Biochemist: The target is a GNAT family acetyltransferase from Bacteroidales.

Target sequence: MIRKGIFDDAAAIAEIFNYYVQTSTVIFSNTLLSADDMKQKLAPIVGQFPFYVWEEDGKVLGYCYAHKFHPDPVYAETWELTAYLDKNATGKGIGTKLLRFLIEQCRLAGAHTLVTFVTGGNEPCERMMTSLGFVQTGIIRQSGHKFNQYLDDVIYQLLL

Starting binder: MTKKEEVKAQFEKEQWEIFKEEFGLTDEEADEVSRAASPEDIKKLAKAEGMTVKEYLRELGFKV

The two are predicted to dock like this:
Amino acid sequence: MIRKGIFDDAAAIAEIFNYYVQTSTVIFSNTLLSADDMKQKLAPIVGQFPFYVWEEDGKVLGYCYAHKFHPDPVYAETWELTAYLDKNATGKGIGTKLLRFLIEQCRLAGAHTLVTFVTGGNEPCERMMTSLGFVQTGIIRQSGHKFNQYLDDVIYQLLL
Amino acid sequence: MTKKEEVKAQFEKEQWEIFKEEFGLTDEEADEVSRAASPEDIKKLAKAEGMTVKEYLRELGFKV
């Protein structure tokens, strides 16, 4: 079931984040986060932006949130989305349901443009963005370097 | 808790009682749903998806 995310979710969120850091290119980071590191990452989000988890039987199976796209006030209605699932929760429609709920909450909260970045070649994620109404607006080629390979950032936008 | 916060909390409690009665939720079901969104937002979101409130809550993973 969906619920609002809280600071005490930081440990579970860090475990999901760290899994993808270690095993995939979907997160452009090589740095593992402690629960406290994740709390600091969540500090500008909790109570300020839409933030949700999907929880089943006391276990966090996925998380999503919005955050600032850019600190300048002219961008205040442009938000970036982040969402990741526990490795055993993928392929069950949870990601789409979680993101659809997040998008509608962002609409109610006054966002105008939603932006997300998808690793080039992540076709399942790209199809999910298209199914949610996002449009590809650009590619930043070779913006990331991980596992001794260069990675593209594909940019998706949803106008609300 | 400030006076403004107390008034807001009482209003929210009353809105949840109305919502619970309107859609036939148990206290436990309403408590779980309250952790996701307000009654007002749930009604708006269900309408936007073209669903009944109960259908929408099931899409969000609630056993209602």

Structural biologist: All structures and outcomes here are computed predictions, untested by experiment.

Biochemist: The binder's R35 forms a backbone hydrogen bond with the target's K4, and its A36 rests on target I2. Is the R35F, A36V variant a stronger or weaker binder than the start?

Structural biologist: Much weaker, by prediction, with no reliable placement on the target. The added bulk may crowd the target's first strand, so the start remains the running best.

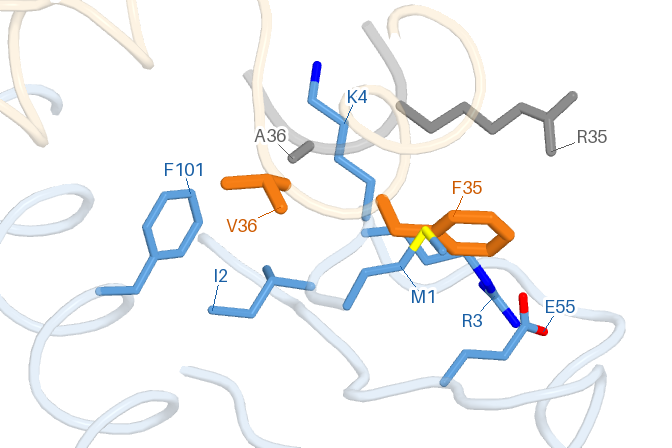
R35F and A36V overlaid on the earlier pose near target I2 and K4, with old side chains gray, new ones orange and target residues blue. Only one of the repeated predictions is pictured each time, with dashes for its possible hydrogen bonds; the discussion ignores those that don't recur across predictions.

Biochemist: Binder L45 packs against target F101, E104 and L108, and binder E59 pairs with target K97. Binder L60 touches target I2 and F101, also hydrogen-bonding to I2 backbone to backbone. What would you expect from L45A, E59M and L60M?

Structural biologist: Probably far weaker binding, and no clear pose emerges. Alanine likely leaves a gap over F101, while methionine cannot form the salt bridge.

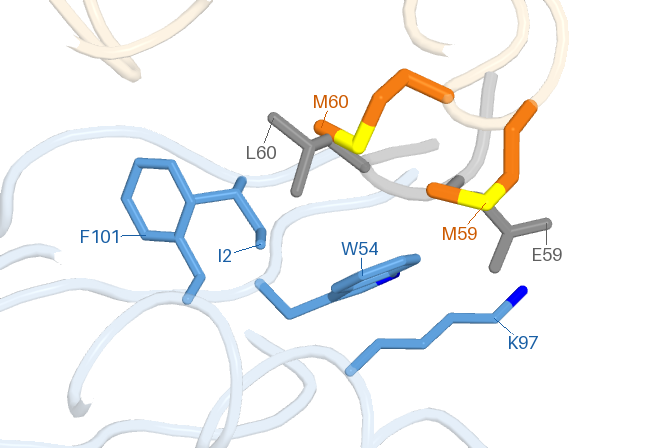
E59M and L60M overlaid on the earlier pose near target I2, K97 and F101.

Biochemist: Would L45E with E59D, at those same helix contacts, hurt the binder's grip?

Structural biologist: Yes, predicted binding drops sharply and the docking becomes uncertain. Glutamate plausibly suits neither the oily F101 and L108 nor the acidic E104, though the shorter D59 could contribute.

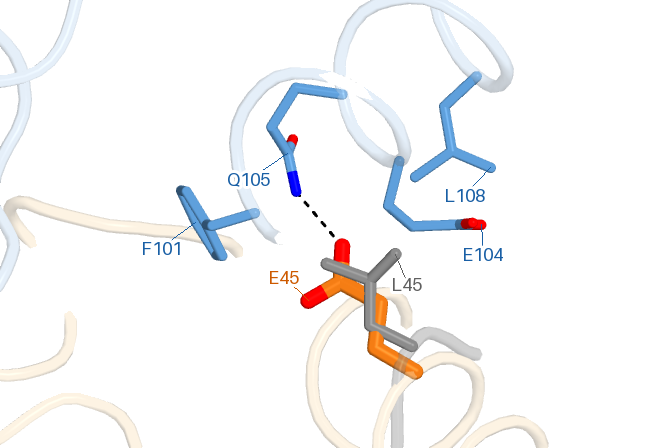
L45E beside target F101, E104 and L108.

Biochemist: Binder A36 sits on I2, K44 grazes target L108, and E49 lies near the like-charged target E104. Is the effect of A36D, K44L and E49Y on affinity positive, negative or null?

Structural biologist: Strongly negative in the prediction, with no trustworthy pose. Pressing a charge against I2 could be costly, but the substitutions cannot be separated.

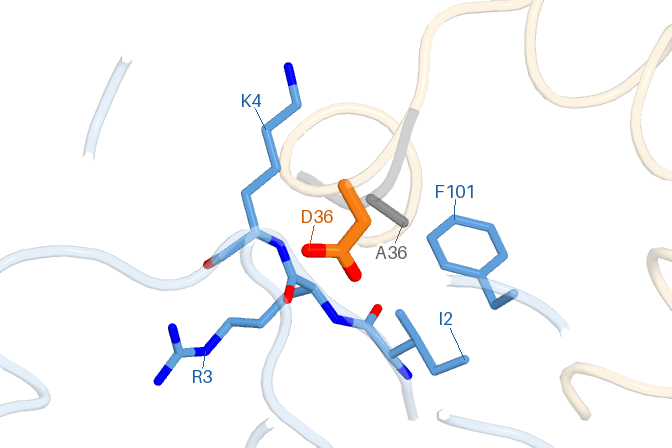
A36D overlaid on the earlier pose near target I2 and K4.

Biochemist: R35 bonds to K4 through its backbone, and binder Y56 just brushes F101. Does R35K with Y56V compromise binding relative to the running best?

Structural biologist: Yes, severely, as modelled, and the binder finds no settled position. Those contacts hardly explain it. Perhaps the tyrosine supports the binder's own fold.

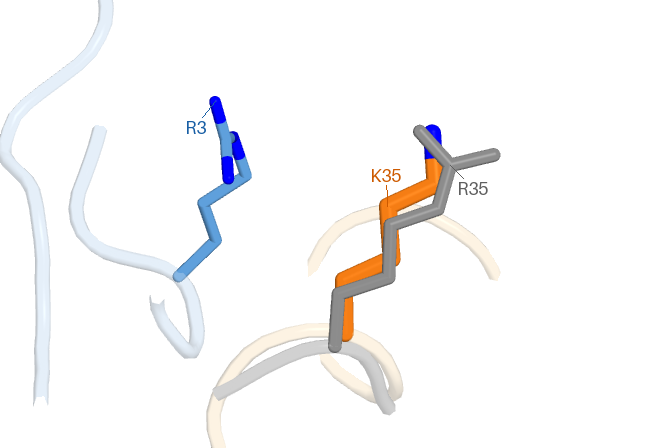
R35K beside target R3.

Biochemist: Y56A and L60K replace that tyrosine and the leucine on I2 and F101. Is this variant stronger or weaker?

Structural biologist: Far weaker, the prediction says, with no convincing complex. Lysine probably brings a charge into a hydrophobic patch, and the tyrosine ring is lost again.

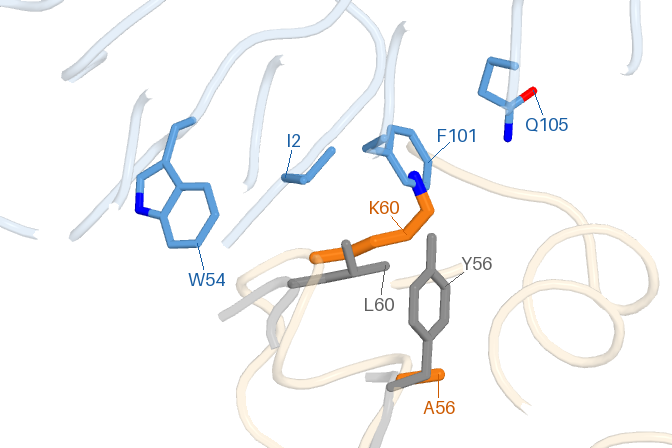
Y56A and L60K overlaid on the earlier pose near target I2 and F101.

Biochemist: L45 and L60 both contact F101. What should L45F with L60H do to binding strength?

Structural biologist: Probably weaken it greatly, leaving the pose undetermined. Flat rings may fit poorly where leucines sit, and histidine is also more polar.

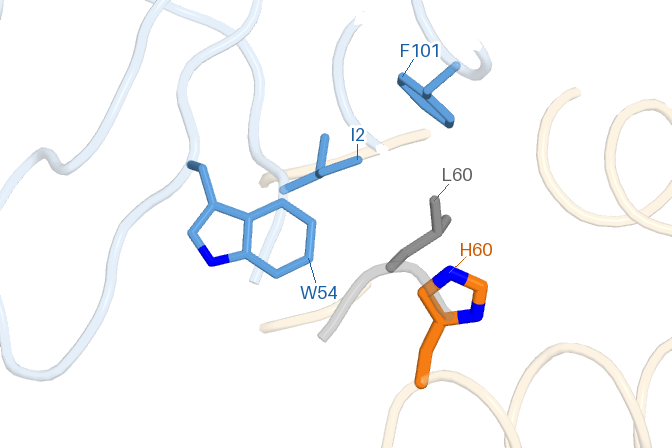
L60H overlaid on the earlier pose near target I2 and F101.

Biochemist: Would E49D, E59D and L60R hurt the grip, changing the residues next to E104, K97 and the I2–F101 patch, respectively?

Structural biologist: Yes, a large loss is predicted, without a dependable pose. Arginine on that nonpolar patch is my main suspect, although the shortened acids may matter too.

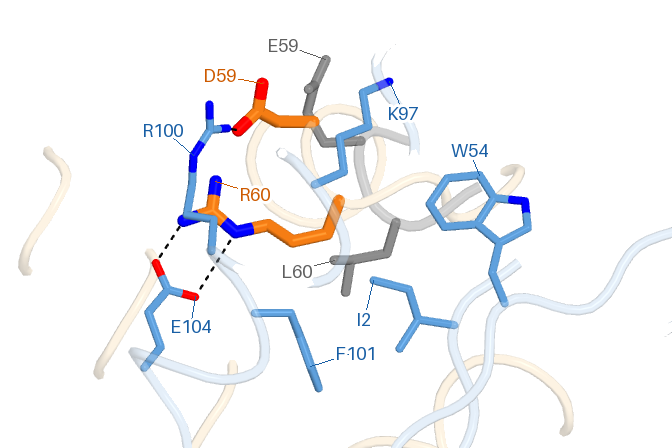
E59D and L60R near target I2, K97 and F101.

Biochemist: Binder E32 lies against target M1, while binder A48 has no lasting target contact. Is the effect of E32Q with A48R positive, negative or null?

Structural biologist: Positive for predicted affinity, and this becomes the running best. Q32 keeps the M1 contact. R48 forms a salt bridge with target E104 and leans on target R107 despite their like charges. That added reach and charge pairing likely help, though Q32 may share the credit.

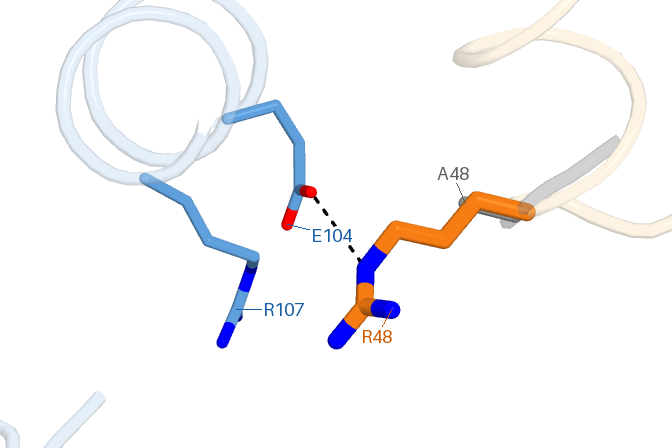
A48R beside target E104 and R107.

Biochemist: K44 grazes L108, L45 covers F101, E104 and L108, and R48 pairs with E104. Do K44R, L45D and R48W together compromise binding?

Structural biologist: Yes, heavily, in the prediction, and no firm pose remains. Tryptophan cannot keep the salt bridge, and aspartate probably disrupts the hydrophobic packing.

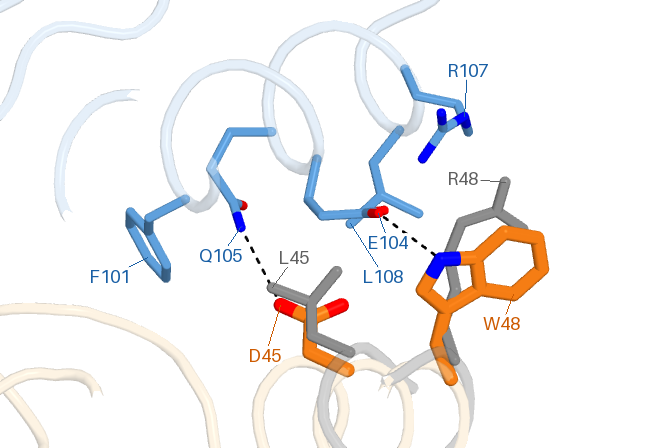
L45D and R48W near target F101, E104, R107 and L108.

Biochemist: In the running best, E49 is still near E104, but E59 only skims target W54 and K97. Is the E49M, E59R variant stronger or weaker?

Structural biologist: Predicted to be much weaker, with its placement unresolved. Arginine may be repelled by the target's K97 and nearby R100, outweighing any relief from removing an acid beside E104.

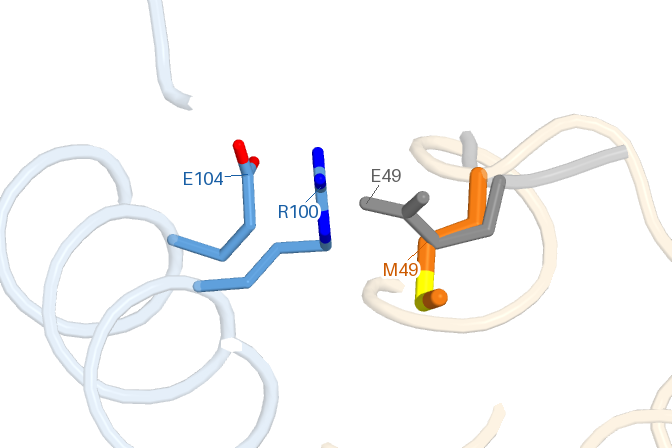
E49M overlaid on the earlier pose near target R100 and E104.

Biochemist: R48 pairs with E104, L60 sits on I2 and F101, and binder G61 lightly touches M1 and W54. What do you expect from R48E, L60F and G61S?

Structural biologist: Probably a steep fall in binding, and no credible pose appears. Reversing the charge should turn attraction to E104 into repulsion, and the larger residues may crowd the target.

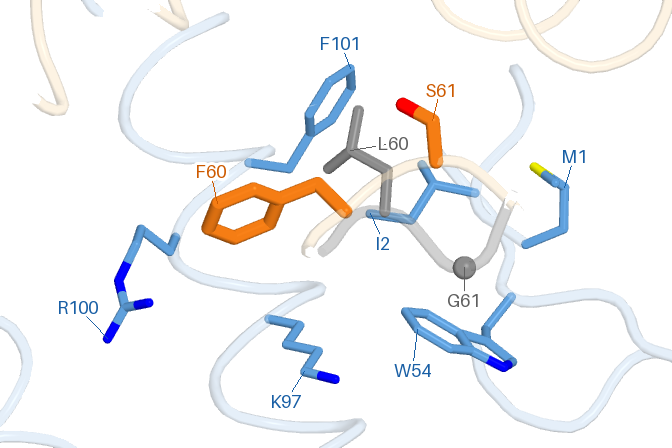
L60F and G61S near target M1, I2, W54 and F101.

Biochemist: Would R35S, L45I and E59I hurt the grip? They alter the residues at K4, at the F101–L108 patch and beside K97.

Structural biologist: Yes, modelled binding is far poorer, with no assured pose. Isoleucine branches close to the backbone, so it may pack differently and suit these helices less well. R35S could also contribute.

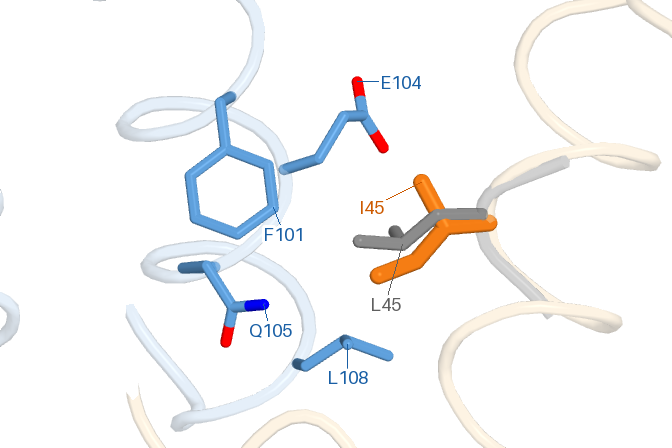
L45I overlaid on the earlier pose near target F101, E104 and L108.

Biochemist: Binder E6 and E29 have no stable target contacts, and E59 skims W54 and K97. Is the effect of E6K, E29Q and E59F positive, negative or null?

Structural biologist: Positive, as computed, making this the running best. F59 packs against K97 and R100, probably along their hydrocarbon stems, and binder E49 gains a salt bridge with R100. K6 and Q29 stay off the interface but make the binder less negative, so the ring may not act alone.

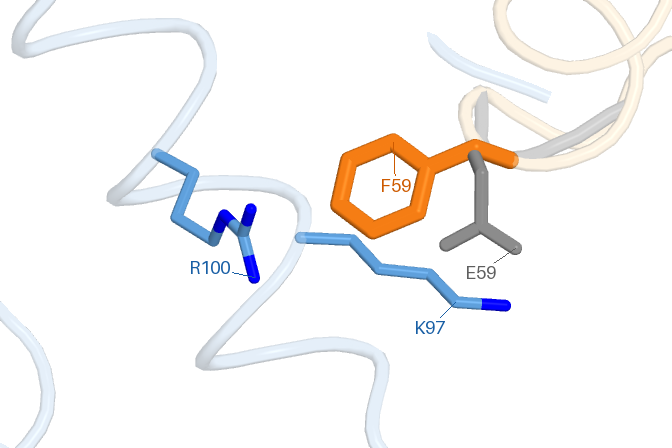
E59F beside target K97 and R100.

Biochemist: R35 bonds to the K4 backbone, and F59 lies on K97 and R100. Does R35K with F59Y compromise binding?

Structural biologist: Yes, predicted binding weakens, though the pose survives. K35 keeps the backbone bond, while Y59 touches K97 but loses R100. The hydroxyl may shift the ring, although a cost from lysine remains possible.

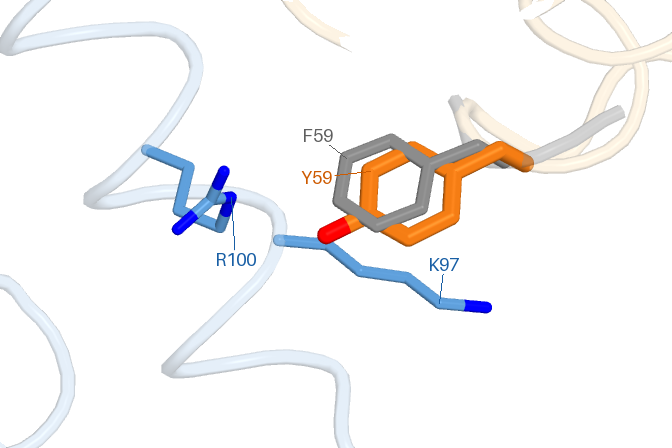
F59Y beside target K97 and R100.

Biochemist: R35D, L60Y and G61V change the residues at K4, on I2 and F101, and beside M1 and W54. Is that variant stronger or weaker than the running best?

Structural biologist: Much weaker, by prediction, and it cannot be placed with confidence. Tyrosine may overfill leucine's space, and valine may strain the loop that glycine allows.

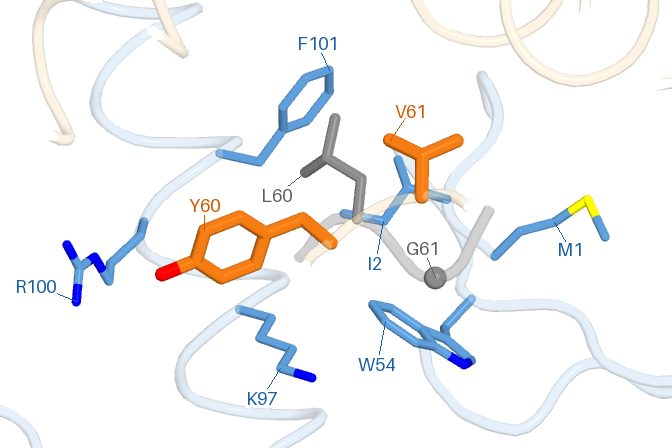
L60Y and G61V overlaid on the earlier pose near target M1, I2, W54 and F101.

Biochemist: Which design is best overall?

Structural biologist: The one carrying E6K, E29Q, E32Q, A48R and E59F. It is predicted to bind far better than the start, with a confidently modelled interface.

Final binder: MTKKEKVKAQFEKEQWEIFKEEFGLTDEQADQVSRAASPEDIKKLAKREGMTVKEYLRFLGFKV

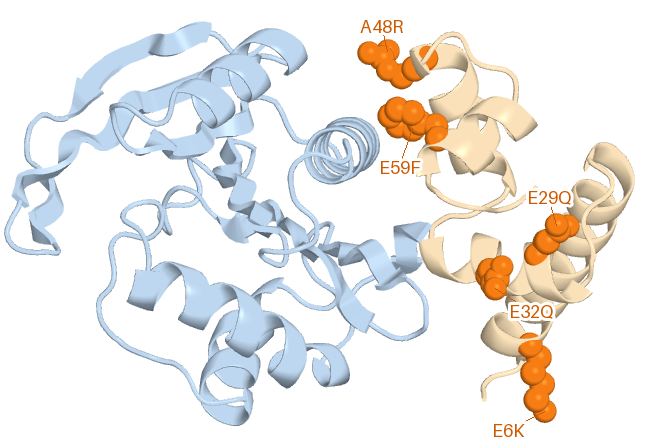
The final complex, with the target pale blue, the binder pale orange and side chains that differ from the start as orange spheres.

Biochemist: What does this target want from a binder?

Structural biologist: The predictions favor leucines at binder positions 45 and 60, covering the target's hydrophobic I2, F101 and L108. Along the target's first strand, they favor a small A36 on I2, backbone hydrogen bonds from R35 and L60, and Q32 and F62 against M1. On the target's helix, they favor arginine at binder position 48 for E104, glutamate at 49 for R100, and phenylalanine at 59 across K97 and R100, with D41 resting on L108.

They disfavor charges or shape changes at 36, 45 and 60, an acid at 48, a positive charge at 59, and replacing Y56 or G61. Every variant combines substitutions, so each preference is an inference.